The surface that this minibinder covered on its target, a fimbrial biogenesis chaperone from Bartonella, was mostly exposed beta strand. It offered backbone groups for hydrogen bonding, with hydrophobic side chains alongside.

Target sequence: MKSLIMLFLGSFLFSTSVFASNLTLMPISLDITAPKIQDHFTVHNNGEEAVRMQLRIFRWEKKNGKDYYTPTKDVIVSPPFTTVKPNTDTIIRIVRTSKAPIVGEETYRVFLDELPSAKLVPQGARLNILTRMVAPVFFSSGKLKKDMTTWRVRDAGSNFELIGTNAGERRLKVSDVLLLDGKTVVGKKTGLVEYILGGTNAVLQIPRTAKGTPTKLRLLGEFGALEEDVVVSK

Starting binder, 74 residues: MKIRIKLKSDKVANLTVRLRFKDDDDEEEVEVPIKFNGFYQEKEITIDVDDDDTEVEVIIINPEGVGSIEVSED

The binder's third strand paired with target F14, T16 and V18, and its fourth ran along target R126 to R132. The loop between them reached target L25, I28 and M133, while another loop lay near target L192.

All structures and effects on binding here were computed predictions, and none was measured. Each step changed the binder's working design, meaning the best one so far.

## Step 1: F39Y

For F39Y, the predicted call was essentially no effect on binding. In the binder's connecting loop, F39 had rested against target L25, I28 and M133. Tyrosine traded M133 for T24 and added a hydrogen bond to the L25 backbone, so gains and losses may have balanced. F39 stayed.

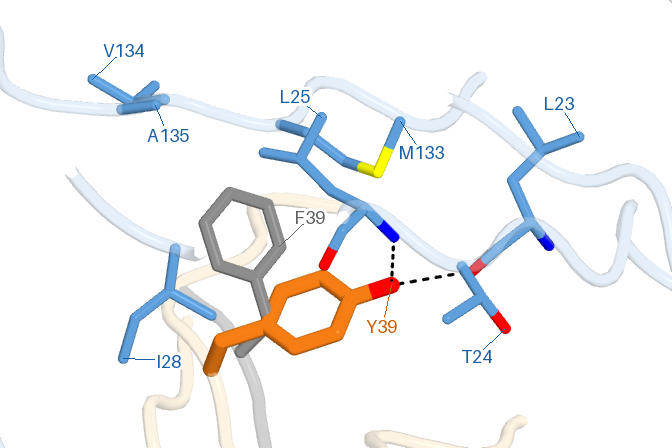
F39Y, with the old side chain gray, the new one orange, and target residues including L25, I28 and M133 blue. In every panel, a dashed line is a polar contact in that particular model; the description keeps to bonds found in a majority of the models.

## Step 2: I45Y

Where I45Y was made, predicted affinity slipped. On the fourth strand, tyrosine kept isoleucine's contact with target I129 and also reached A20. Contacts shifted elsewhere, with binder N37 losing its hydrogen bond to target L23, and binder F39 exchanging target L25 for M26. The larger ring may have disturbed the fit, and it was dropped.

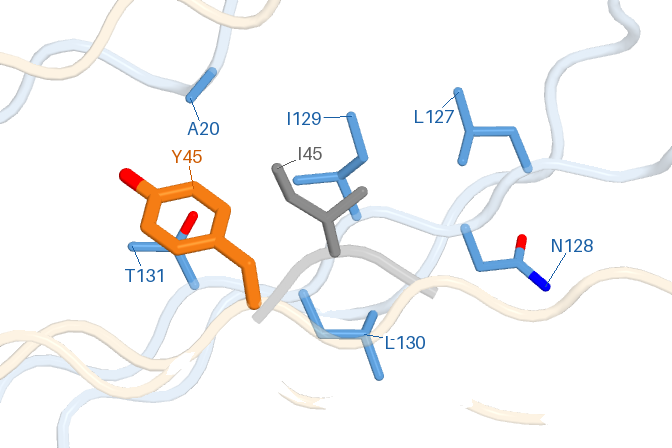
I45Y beside target A20, L127 and I129.

## Step 3: E28V

Relative to the working design, E28V seemed to leave modelled complex formation unaffected. This third-strand glutamate had touched target F14 and P122, whereas valine touched P122 and Q123. The charge was apparently dispensable, but removing it brought no advantage, so E28 remained.

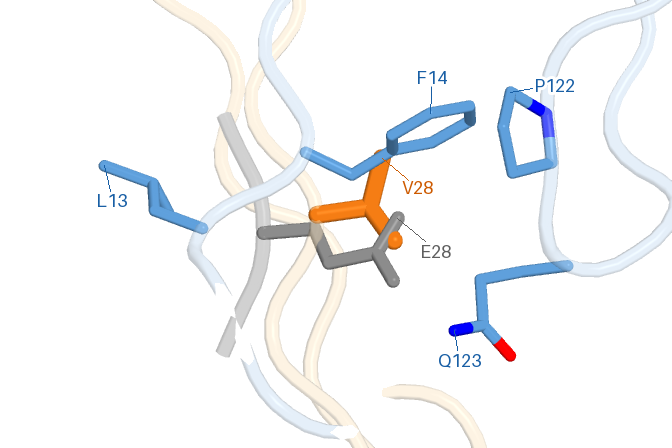
E28V near target F14, P122 and Q123.

## Step 4: D10V and V32N

With D10V and V32N, predicted binding weakened sharply. Binder loop residue D10 had hydrogen-bonded to the backbone of target L192, and third-strand V32 had leaned on target I129. The variant could not be placed reliably on the target. Losing a hydrogen-bonding group or putting an amide against a hydrophobic surface could each be costly, and the discarded pair did not separate the two.

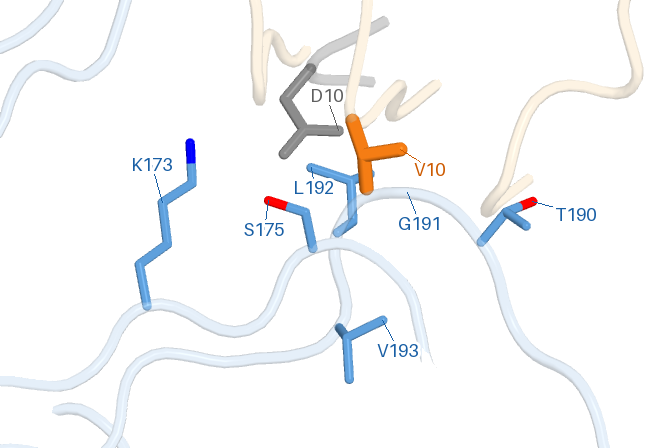
D10V, overlaid on the earlier design's pose, near target T190, L192 and V193.

## Step 5: I45Q

The prediction for I45Q was greatly reduced binding. Isoleucine had sat against target I129, and the glutamine variant gave no trustworthy arrangement to inspect. Burying an amide without hydrogen-bond partners costs energy, which is a plausible explanation. I45 was retained.

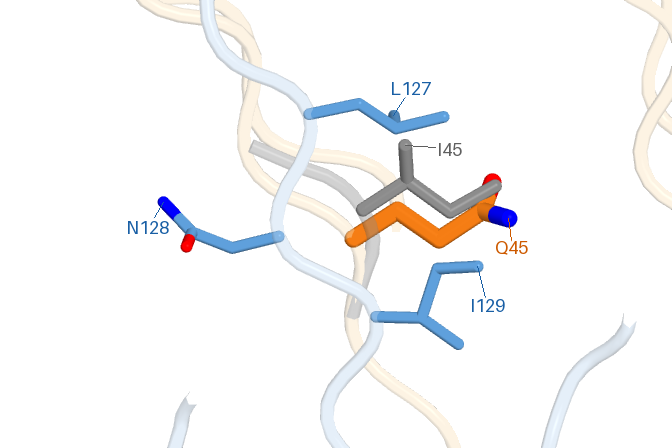
I45Q with target L127, N128 and I129.

## Step 6: T46I

Where T46I was made, computed affinity climbed. Both residues made the same backbone pairing from the fourth strand to target N128. Nearby, binder I45 gained target L127, while farther off binder D10 moved from target L192 to V193 and binder Y40 lost L192. These shifts did not clearly explain the gain. T46I entered the working design.

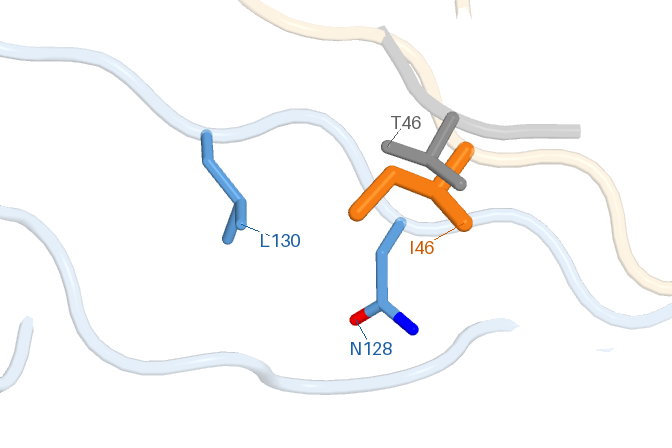
T46I beside target N128 and L130.

## Step 7: V32I and E44T

Against the working design, V32I with E44T was predicted to favor complex formation. V32 had touched only target I129, but isoleucine, one carbon larger, also reached V18 and L127, bridging two target strands. At binder position 44, threonine kept glutamate's backbone bond to target L130. Fuller hydrophobic packing may have helped, as may threonine's preference for strands, but neither change was tested alone. Both were carried forward.

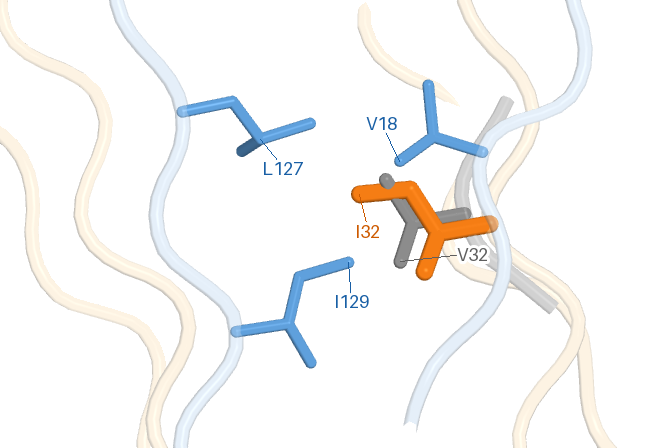
V32I among target V18, L127 and I129.

## Step 8: E31D

With E31D, modelled binding weakened greatly. The third-strand backbone paired with target T16 and V18 both before and after, so the contacts did not explain the loss. Aspartate keeps the charge but is shorter and generally less suited to strands, which may have mattered. E31 stayed.

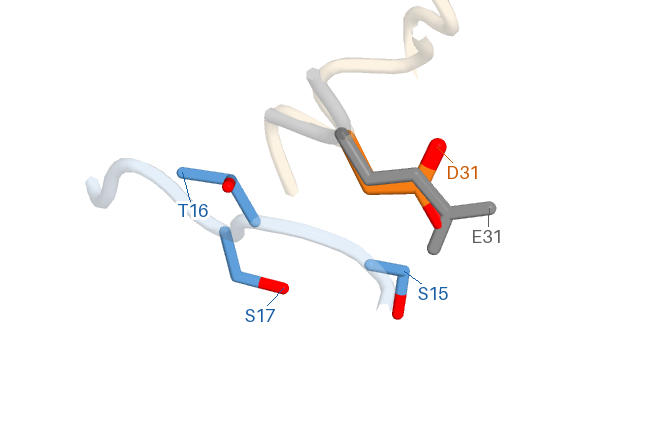
E31D alongside target S15, T16 and S17.

## Step 9: T54V

For T54V, the predicted call was enhanced binding. Threonine in this binder loop had made no consistent contact with the target, whereas valine settled against target Q123. Swapping a hydroxyl for a methyl preserves the branched shape and may have suited the nonpolar stem of that glutamine. The working design took up V54.

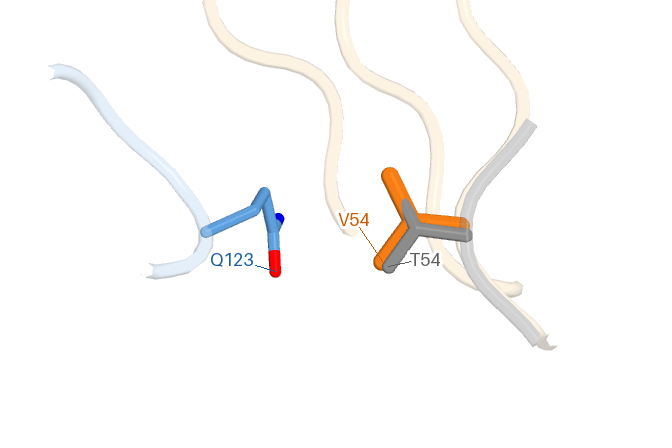
T54V next to target Q123.

## Step 10: E31S

Where E31S was made, expected affinity fell. Serine preserved the backbone bonds to target T16 and V18. Elsewhere, binder K11 exchanged a hydrogen bond to target G191 for a salt bridge with target D176, and binder K43 lost its packing against target T131. No local contact accounted for the decline, and the change was set aside.

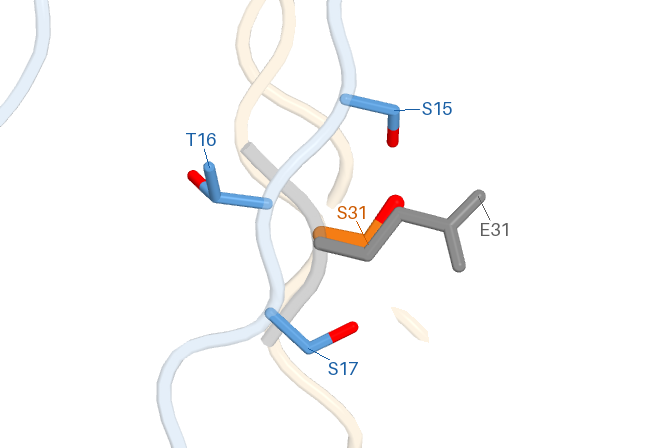
E31S alongside target S15, T16 and S17.

## Step 11: P33A

Relative to the working design, P33A seemed to leave predicted complex formation unaltered. Alanine kept proline's third-strand contact with target F19 and added backbone bonds to V18 and A20, while binder I32 lost target V18. Alanine has the backbone NH that proline lacks, but lost packing or rigidity may have offset the extra pairing. P33 remained.

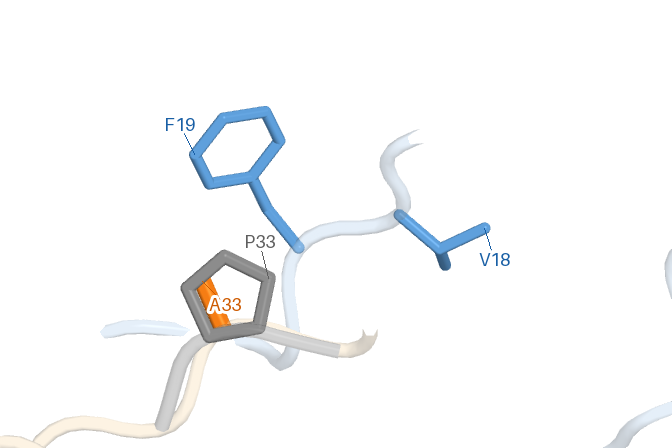
P33A beside target V18 and F19.

## Step 12: K43I

With K43I, computed binding held steady. The fourth-strand lysine had hydrogen-bonded to target S21 and T131, and isoleucine kept only the packing against T131. Binder Y40 gained a backbone bond to target V134, while binder Q41 lost target M133. The lysine's bonds appeared replaceable, though the change was not adopted.

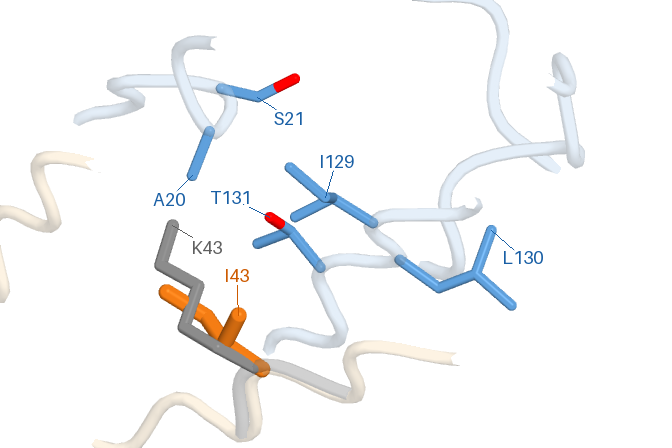
K43I near target S21 and T131.

## Step 13: E31I

The predicted call on E31I was reduced binding. Backbone pairing with target T16 and V18 again survived, but binder K8, F21 and I32 lost contact with target L192, V121 and V18, respectively. Isoleucine favors strands, so strand preference alone could not explain all three replacements. Glutamate's combination of length and charge may have mattered, and it was kept.

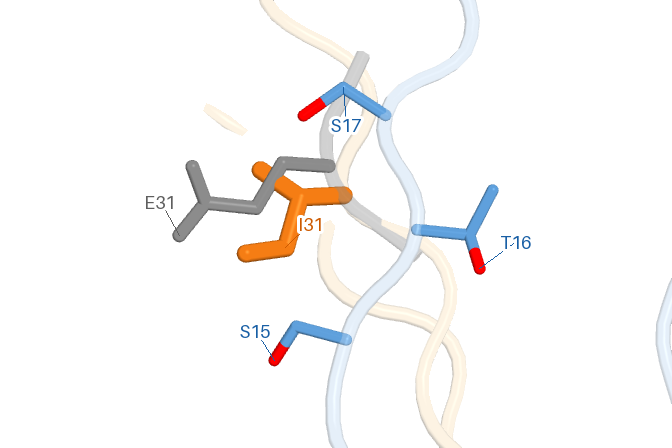
E31I alongside target S15, T16 and S17.

## Step 14: T44M

Where T44M was made, predicted affinity was preserved. Methionine made the same backbone bond to target L130 as threonine and added nothing, suggesting that this position engaged the target mainly through its main chain. T44 stayed.

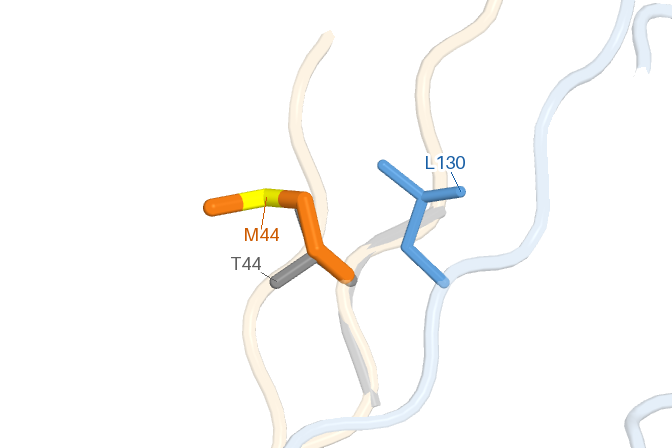
T44M opposite target L130.

## Step 15: K35E and V54G

Compared with the working design, K35E with V54G strongly disfavored modelled complex formation. Third-strand position 35 only grazed target N22 with either charge. Glycine gave up valine's contact with target Q123, and binder K8, D10 and K11 lost contacts along target G191 to V193. Removing the valine was a plausible cause, but the charge reversal could also have contributed. Neither was kept.

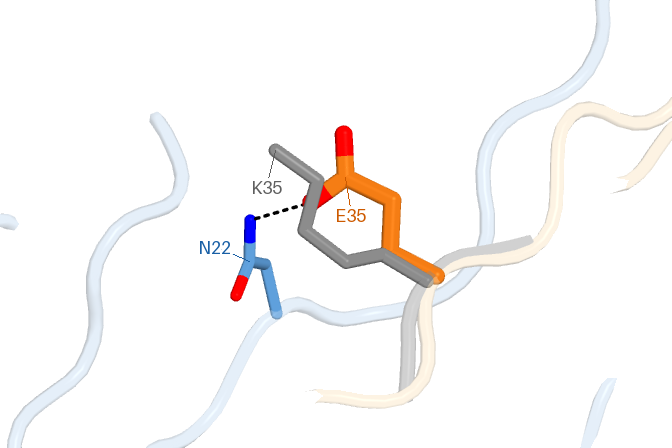
K35E near target N22.

## Step 16: E29Q and F39Y

With E29Q and F39Y, predicted binding weakened. On the third strand, glutamine kept glutamate's bonds to target S15 and T16, adding contact with L13 and backbone pairing with F14. Tyrosine traded packing against target L23 and T24 for hydrogen bonds to the L23 and L25 backbones. Binder N37 lost its bond to target N22, and binder K8 and D10 lost target L192. F39Y alone had been neutral, but in an earlier design, so the loss could not be pinned on E29Q. Both were dropped.

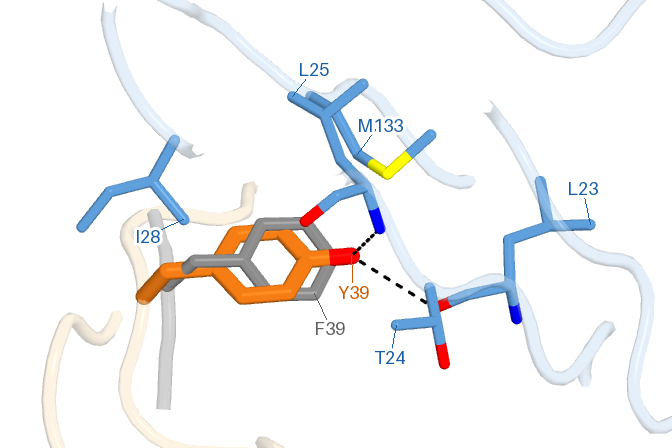
F39Y among target L23, T24, L25, I28 and M133.

## Step 17: I45S

For I45S, the prediction was much weaker binding. Where isoleucine had pressed against target I129, serine only brushed L127, N128 and I129. Binder I32 lost target V18, and new contacts from binder F21 and I47 did not compensate. A small polar side chain probably left this hydrophobic site underfilled. I45 stayed.

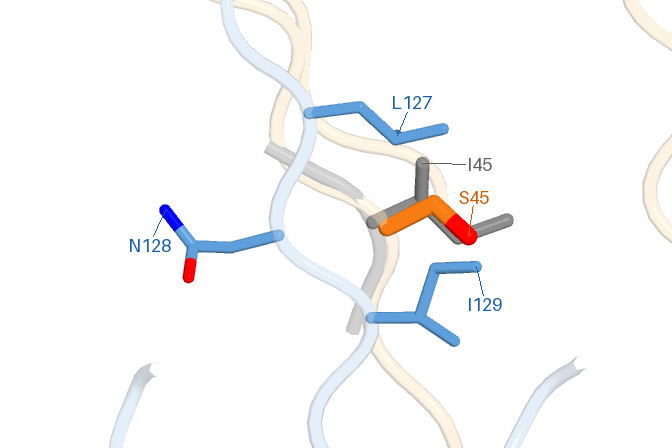
I45S with target L127, N128 and I129.

## The final design

The best design overall carried V32I, E44T, T46I and T54V. It was predicted to bind far better than the start, with a confidently modelled interface.

Final sequence: MKIRIKLKSDKVANLTVRLRFKDDDDEEEVEIPIKFNGFYQEKTIIIDVDDDDVEVEVIIINPEGVGSIEVSED

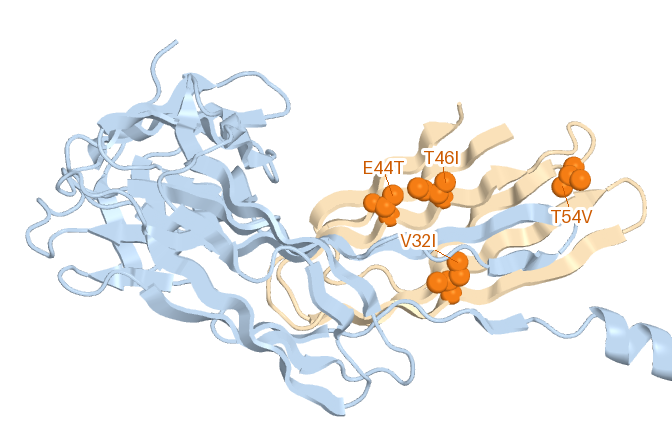
The whole final complex, with the target pale blue, the binder pale orange and side chains that differ from the start as orange spheres.

## What this target wanted

The predictions favored two binder strands paired with the target's backbone, one along target T16 to V18 and the other along R126 to R132, supported by branched hydrophobic side chains. Binder I45, against target I129, outperformed aromatic, amide and small polar replacements. Isoleucine at binder position 46 and valine at 54 each helped alone, while I32, spanning target V18, L127 and I129, was favored together with T44.

Binder position 31 preferred glutamate to every alternative tried, although its contacts did not show why. Binder positions 28, 33, 39, 43 and 44 each tolerated a substitution without gain, with only aromatic rings tested at 39.

The predictions argued against replacing binder I45 or E31, and against the pairs D10V with V32N, K35E with V54G, and E29Q with F39Y. Extra hydrogen bonds did not by themselves improve predicted binding. The favored designs kept the strand pairing and added modest hydrophobic bulk around it.